Engineer: The target is the Gins51 C-terminal domain-containing protein, with this sequence: MYNELLDKWKNELKNKELEVLPGDFVQKIANYLKEIAKEQKMLDKKTVKASLLKIEEHNVKRMLDDMTRIRYKKLIKTAVRGVEKAQGLMSFEEKVYSNLRAASETYQTFIKEIFYGRGEKAESESKFAILRILKDVPQIVGSDMKVYGPFKAEDIAVMPFGNAKILVKQDLASEIEIG

The starting minibinder is: GLTTREKLLAAVEKVARERGIDERPDVKEVIRKLRNGERLTSAEWRTAWEVLFTYGSPPDSFEAFPVMKQFVEEQNA

In silico complex, binder last:
């Protein structure tokens, strides 16, 4: 286990991209640290073997600390680049990456609004909603200058959020959640 | 390839030189004995240990650990 961790640590320091880790890597390391701790309790502290186990435990923990710190920086960089699927993640890193991606997208959306002189209104207008039509709706021109409708009761319609909000407020349509 | 003793010697020499402790008489004696294939006393083992795991940088310590472990196991066989 030590030599496997050492090899992964070397490659993580060397390579700019995330080192591919086995899916069970976290569990294997956790079990390894437990075994070291159990053996340490059974040994006379004055023995060479007990001293070697102390070094082993210290080195393993330090390699893990270094690796995870470096990997987190790589995850952030990958998320900022807009990569939808990062490869070689440990299982807990998948959730972390999803959160980083969401934060990065939110940041970029806000920046785009500034660059185009559009506030929250422009963002609302660029989004689409899915509606169930409750009452007949005549043909309308959306905020995107496209034609929508006419719609009959029970039709499913997709239109800019600004237009959709008006129809929902008027009880002409109900928003459908996709989930 | 290199024997475990030769790997241990290389690790001790590297760290001792980089940390400026290669002129200590006790370190010189450990290096001389490792080079010549002589057995280390308990005190000399402690000196080698100190060089690698007290003076050694973290990367050097990470690399030296499996070599030291193997050398100890070979001496106890």

Analyst: Every structure and binding effect discussed here is a computed prediction, and none is measured.

Engineer: The first candidate is Phe62Val. The binder's Phe62, in helix 4, rests against the target's Trp9, Asn59, Arg62 and Met63, and its backbone hydrogen-bonds to target Tyr2. Does the edit hurt binding?

Analyst: Yes, it hurts predicted binding severely, and no reliable bound arrangement emerges. Valine is hydrophobic but short, so it probably cannot span the surface that the ring covers. The starting design remains our reference, the best design so far.

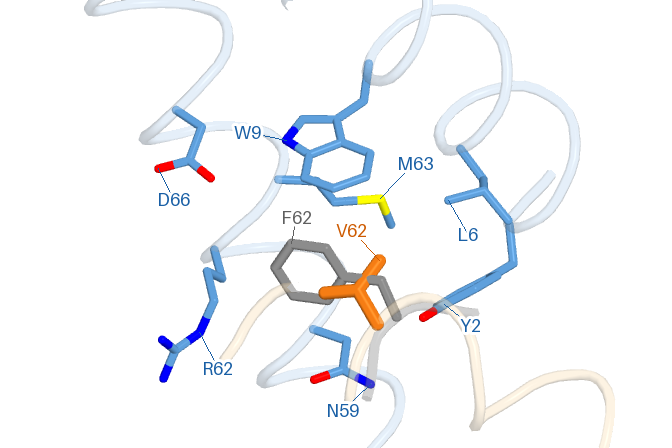
Phe62Val, with the old side chain in gray, the new one in orange, and target residues including Tyr2, Trp9, Asn59, Arg62 and Met63 in blue. These views use one predicted model apiece and draw its polar contacts as dashes; a bond that most other predictions lack is treated as absent in the text.

Engineer: The binder's Trp45, in helix 3, has no consistent contact with the target. Any binding benefit from Trp45Leu?

Analyst: Yes, a predicted benefit. Leu45 meets target Val48, as does binder Trp49 now. Binder Arg46 gains hydrogen bonds to the target's Ser51 and Lys46 backbone, while binder Ser61 loses its bonds to target Asn59. The smaller side chain may let helix 3 settle more closely against the target. Trp45Leu joins the reference.

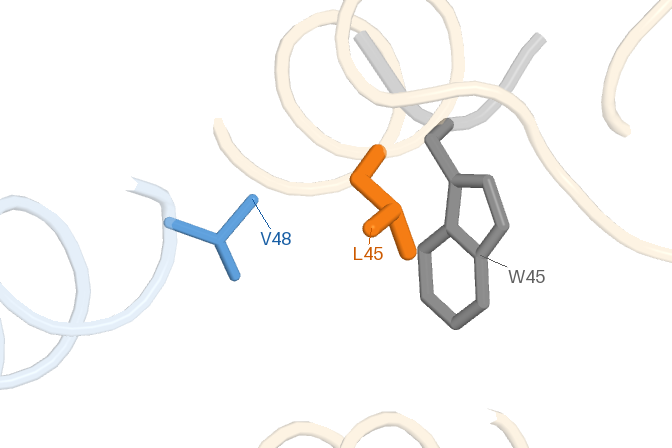
Trp45Leu beside target Val48.

Engineer: The binder's Pro59 lies against target Trp9. Would swapping the reference for the Pro59Arg candidate improve our hit?

Analyst: No, it's predicted to be a lateral change. Arg59 still touches Trp9. Binder Pro58 loses its contact with that ring, and binder Ser61 recovers its hydrogen bonds to target Asn59, so the gains and losses may cancel. The reference keeps Pro59.

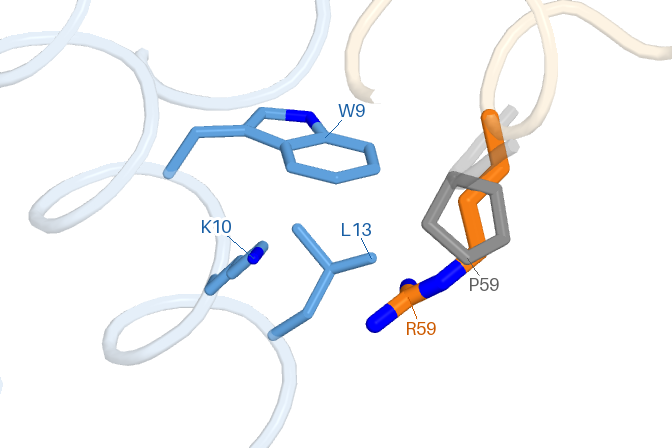
Pro59Arg with target Trp9, Lys10 and Leu13.

Engineer: Back to binder Phe62 and its contacts with target Trp9, Asn59, Arg62 and Met63. If Phe62Thr were made, would you call the result a stronger or weaker binder?

Analyst: Far weaker in the prediction, which cannot place the binder on the target with confidence. Threonine is small and partly polar, likely a poor substitute for a broad ring against tryptophan and methionine. Phe62 stays.

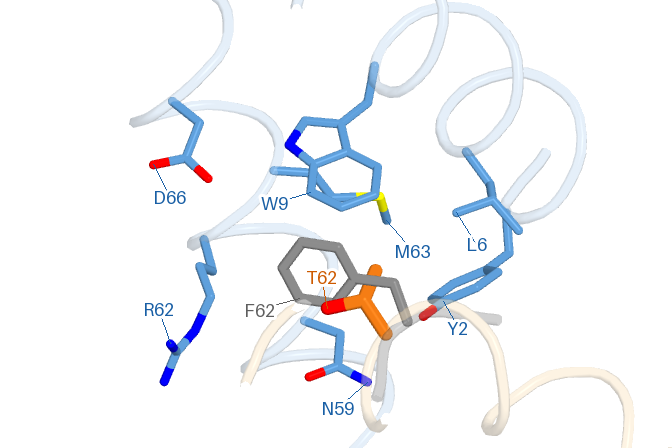
Phe62Thr among target Tyr2, Trp9, Asn59, Arg62 and Met63.

Engineer: The binder's Phe65, also in helix 4, touches target Tyr2, Leu52, Ile55 and Glu56. Quick question: does Phe65Asn make it bind better?

Analyst: No, predicted binding stays about the same. Asn65 keeps Tyr2 and Glu56 but gives up Leu52 and Ile55, and binder Trp49 loses target Val48 and Ile55. Meanwhile, binder Phe53 and Met68 pick up target Leu52, and binder Arg46 reaches target Val48. Those neighbours may compensate for the missing ring. The reference is unchanged.

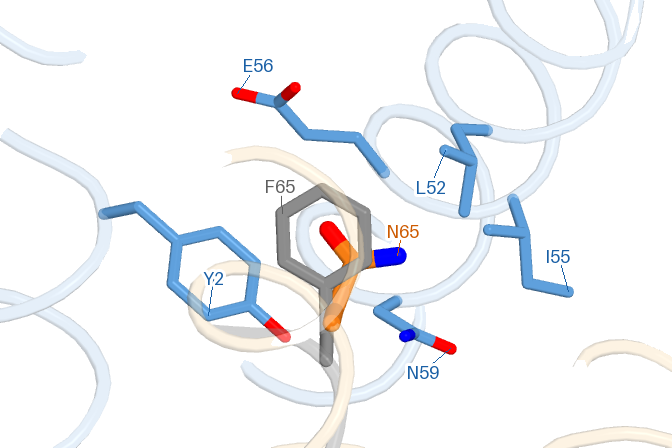
Phe65Asn with target Tyr2, Leu52, Ile55 and Glu56.

Engineer: Judge Phe62Val again, now with Leu45 in place. It removes the same binder ring from the target patch around Trp9 and Met63. Does binding drop?

Analyst: Yes, modelled binding drops sharply, again without a dependable picture of the complex. The gain in helix 3 apparently cannot make up for losing this ring in helix 4. The edit is left out.

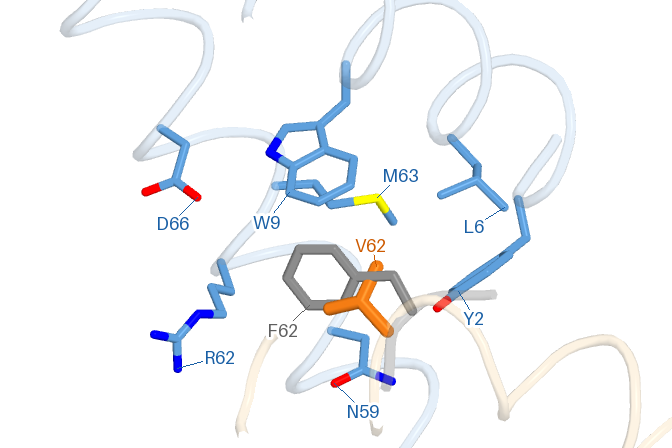
Phe62Val with target Tyr2, Leu6, Trp9, Asn59, Arg62 and Met63.

Engineer: Binder Phe62 touches the target's positively charged Arg62 as well as Trp9, Asn59 and Met63. Does Phe62Glu hurt binding?

Analyst: Yes, it is predicted to hurt a great deal, and the binder's placement becomes uncertain. Glutamate could in principle pair with that arginine, but burying a charge beside tryptophan and methionine is costly, and the ring's packing is gone too. Those penalties probably dominate. The reference keeps phenylalanine.

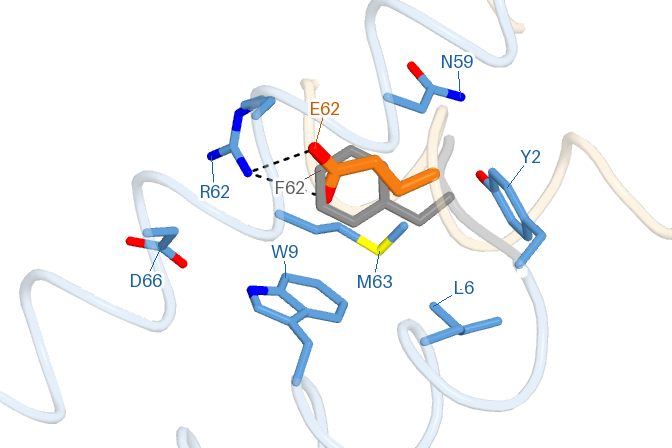
Phe62Glu near target Trp9, Asn59, Arg62, Met63 and Asp66.

Engineer: Phe62Ile puts a hydrophobic side chain one carbon larger than valine where the binder's ring meets target Trp9 and Met63. Any binding benefit?

Analyst: None. It's a major predicted liability, with no trustworthy binding geometry. Valine, threonine, glutamate and isoleucine all fare badly here, which suggests that hydrophobicity alone is insufficient and that the site needs the ring's size or flat shape. Phe62 is retained.

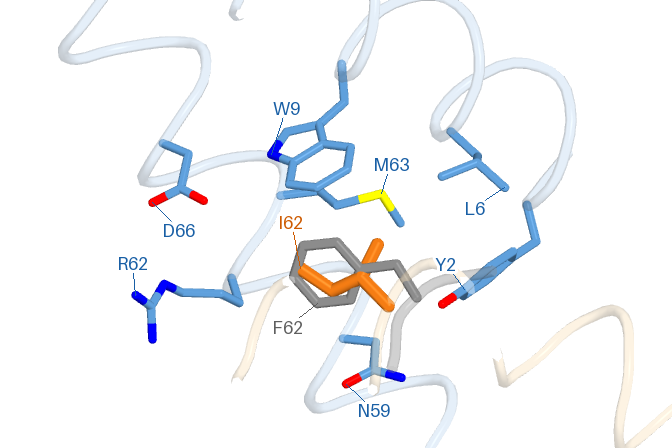
Phe62Ile among target Tyr2, Trp9, Asn59, Arg62 and Met63.

Engineer: The binder's Pro66, in helix 4, sits against target Tyr2. Would replacing the reference with the Pro66Arg candidate be an improvement?

Analyst: No, a predicted setback. Arg66 keeps Tyr2 and also reaches target Leu6, so lost contacts don't explain it. Proline's compact ring may fit the tyrosine better, or its constrained backbone may hold a useful local shape. Pro66 stays.

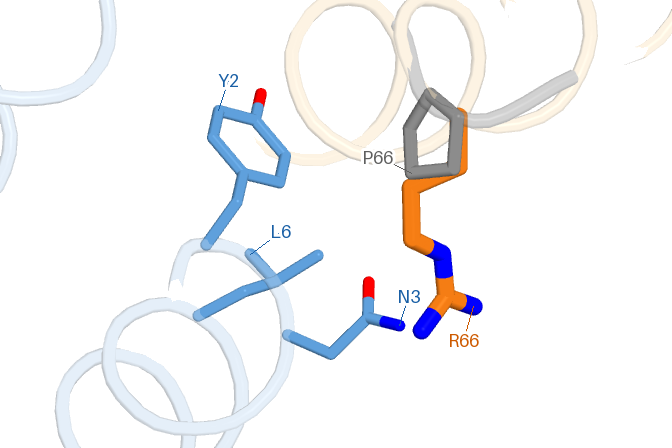
Pro66Arg with target Tyr2, Asn3 and Leu6.

Engineer: Phe65Tyr adds a hydroxyl to the binder ring that touches target Tyr2, Leu52, Ile55 and Glu56. Would you call the result stronger or weaker?

Analyst: Neither; computed binding is comparable to before. Tyr65 keeps those contacts and adds hydrogen bonds to the target's Glu56 and Leu52 backbone. Polar groups give up bonds to water when they pair at an interface, which may leave little net gain. The reference keeps Phe65.

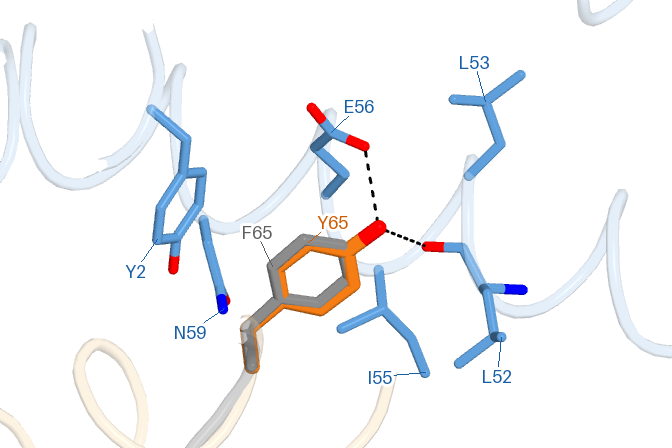
Phe65Tyr beside target Tyr2, Leu52, Ile55 and Glu56.

Engineer: The binder's Ser42, in helix 3, only grazes target Val48. Does Ser42Asp make it bind better?

Analyst: Yes, predicted binding goes up. Asp42 makes firmer contact with Val48, though that is a thin explanation for a charged residue, and no new salt bridge appears. Aspartate often stabilizes the beginning of a helix, so it may help hold helix 3 in shape. The reference now carries Ser42Asp + Trp45Leu.

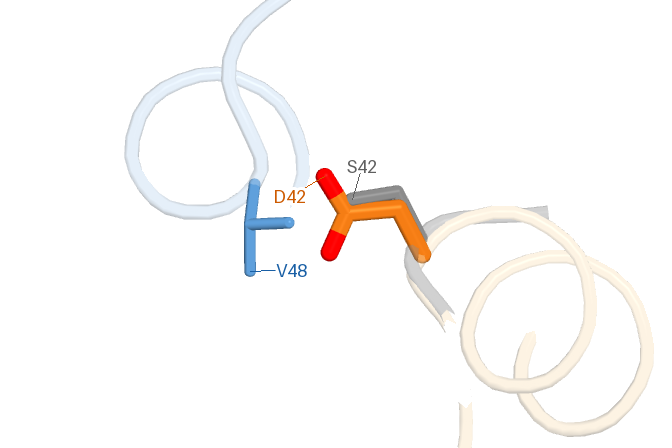
Ser42Asp next to target Val48.

Engineer: Judge Pro66Val, which puts a small hydrophobic side chain where the binder's proline meets target Tyr2. Does binding drop?

Analyst: Yes, it drops in the prediction. Val66 still touches Tyr2, and binder Arg46 gains a hydrogen bond to the backbone of target Thr47, so the contacts offer no clear cause. Since both arginine and valine fall short, proline's particular geometry is probably what matters. The reference keeps it.

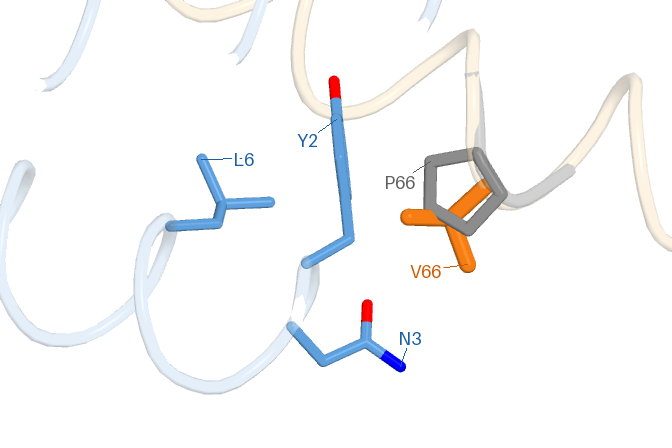
Pro66Val with target Tyr2, Asn3 and Leu6.

Engineer: The binder's Arg46, in helix 3, hydrogen-bonds to the target's Ser51 and Lys46 backbone. Does Arg46Val hurt binding?

Analyst: Yes, it is expected to hurt. Val46 makes no lasting contact with the target. Elsewhere, binder Ser61 gains a hydrogen bond to target Asn59, and binder Pro58 loses target Trp9. The likely cause is that valine has neither arginine's reach nor its side-chain hydrogen-bond donors. Arg46 stays.

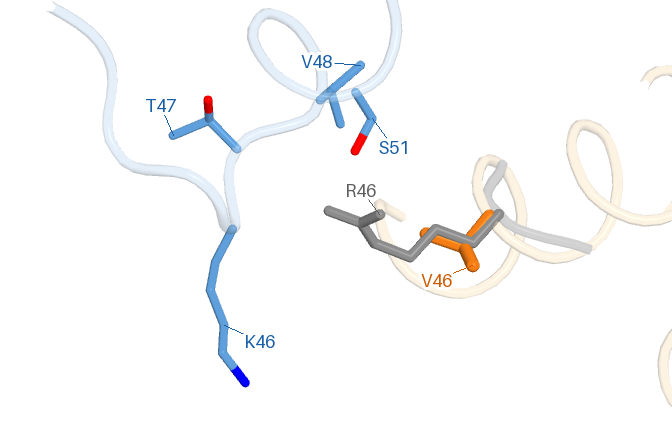
Arg46Val with target Lys46, Thr47, Val48 and Ser51.

Engineer: The binder's Glu63, in helix 4, lies against target Lys10 and forms a salt bridge with it. Any binding benefit from Glu63Lys?

Analyst: None. It's a large predicted liability. Lys63 still touches Lys10, but the salt bridge is gone. Binder Asp42 and Trp49 lose target Val48, and binder Pro58 loses target Trp9. New hydrogen bonds join binder Trp49 to the target's Ser51 backbone and binder Ser61 to target Asn59, and binder Met68 meets target Leu52. Turning an attractive charge pair into a repulsive one probably outweighs those additions. The reference keeps Glu63.

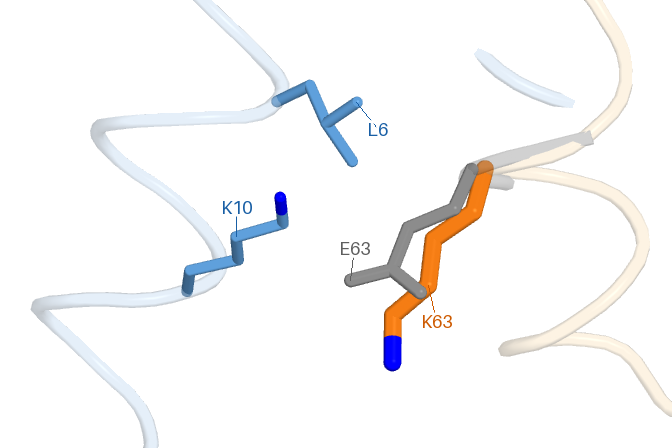
Glu63Lys beside target Leu6 and Lys10.

Engineer: In the reference, binder Ser61 in helix 4 just brushes target Tyr2 and Asn59. Would switching to the Ser61His candidate improve our hit?

Analyst: No, it's a severe setback in predicted binding. His61 makes a backbone hydrogen bond to target Asn59, which doesn't account for the decline. One possibility is that the larger side chain is hard to accommodate right beside binder Phe62. Ser61 is retained.

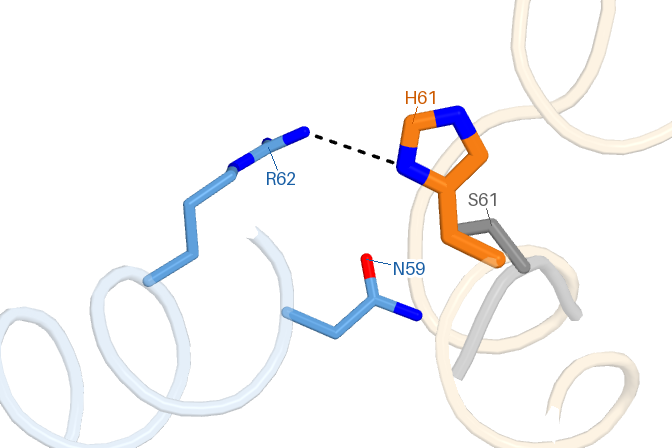
Ser61His with target Asn59 and Arg62.

Engineer: The binder's Trp49, in helix 3, covers target Val48, Ser51, Leu52 and Ile55. If Trp49Met were made, would the binder be stronger or weaker?

Analyst: Stronger, by prediction. Met49 keeps Ser51, Leu52 and Ile55 and lets go of Val48, which binder Asp42 and Leu45 still touch. Flexible methionine may follow this mostly aliphatic helix surface better than a bulky, rigid indole does. Trp49Met joins the reference.

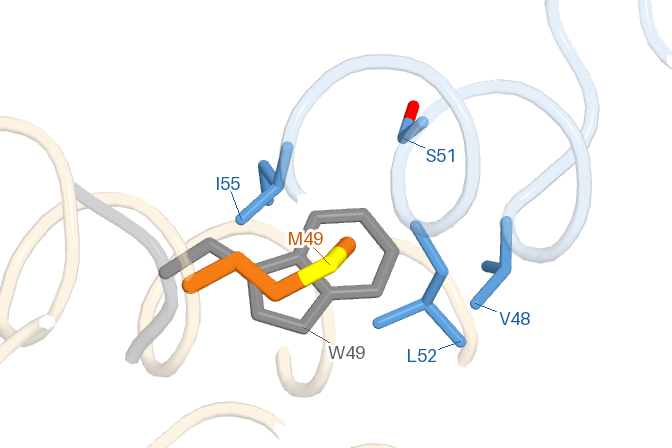
Trp49Met against target Val48, Ser51, Leu52 and Ile55.

Engineer: The binder's Met68, in helix 4, makes only marginal contact with target Leu52. Does Met68Val make it bind better?

Analyst: No, computed binding stays about the same. Val68 sits more firmly against Leu52, but binder Met49 and Phe65 already touch that leucine, so further contact may add little. The reference keeps Met68.

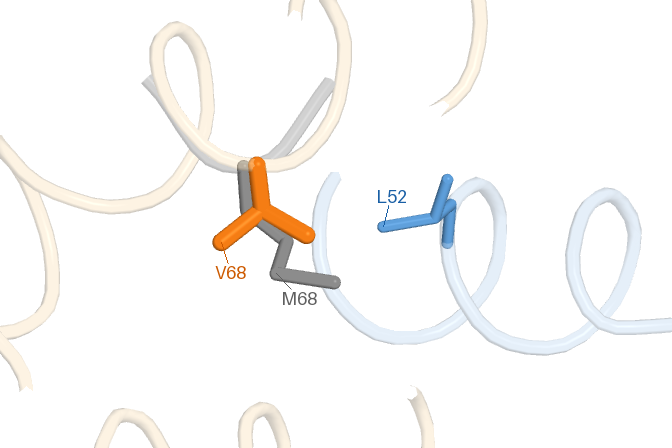
Met68Val beside target Leu52.

Engineer: Which design comes out best overall?

Analyst: The one carrying Ser42Asp + Trp45Leu + Trp49Met. It is predicted to bind far better than the start, and its interface is modelled with confidence. Its sequence is: GLTTREKLLAAVEKVARERGIDERPDVKEVIRKLRNGERLTDAELRTAMEVLFTYGSPPDSFEAFPVMKQFVEEQNA

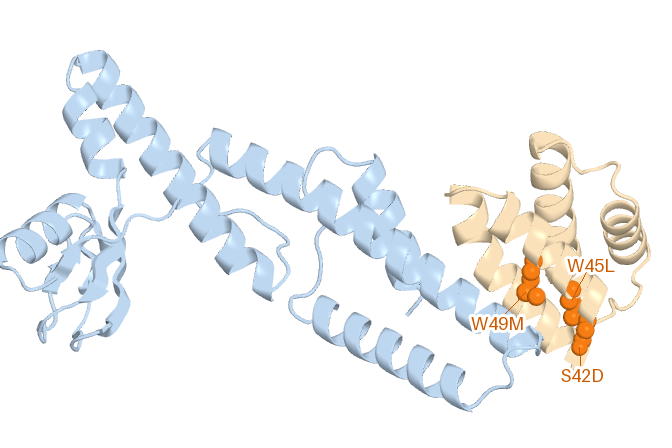
The whole final complex, with the target in pale blue, the binder in pale orange, and the side chains from Ser42Asp + Trp45Leu + Trp49Met as orange spheres.

Engineer: So what does this target want from a binder?

Analyst: In the binder's helix 4, the predictions favor phenylalanine at 62 against target Trp9, Asn59, Arg62 and Met63, and a negatively charged glutamate at 63 paired with target Lys10. They also favor a small serine at binder position 61, and proline at 66 against target Tyr2. Binder positions 59, 65 and 68 tolerate the replacements tried but gain nothing from them.

In helix 3, they favor leucine at 45 and methionine at 49 over tryptophan, together covering the target's hydrophobic stretch of Val48, Leu52 and Ile55. Aspartate is preferred to serine at binder position 42, and position 46 does best with arginine, a long hydrogen-bond donor that reaches the target's Lys46 backbone.

The binder edits they most strongly disfavor are smaller, nonaromatic residues at 62, charge reversal at 63 and histidine at 61, followed by replacing Pro66 or shortening Arg46 to valine. An added contact or hydrogen bond alone is no assurance of better predicted binding.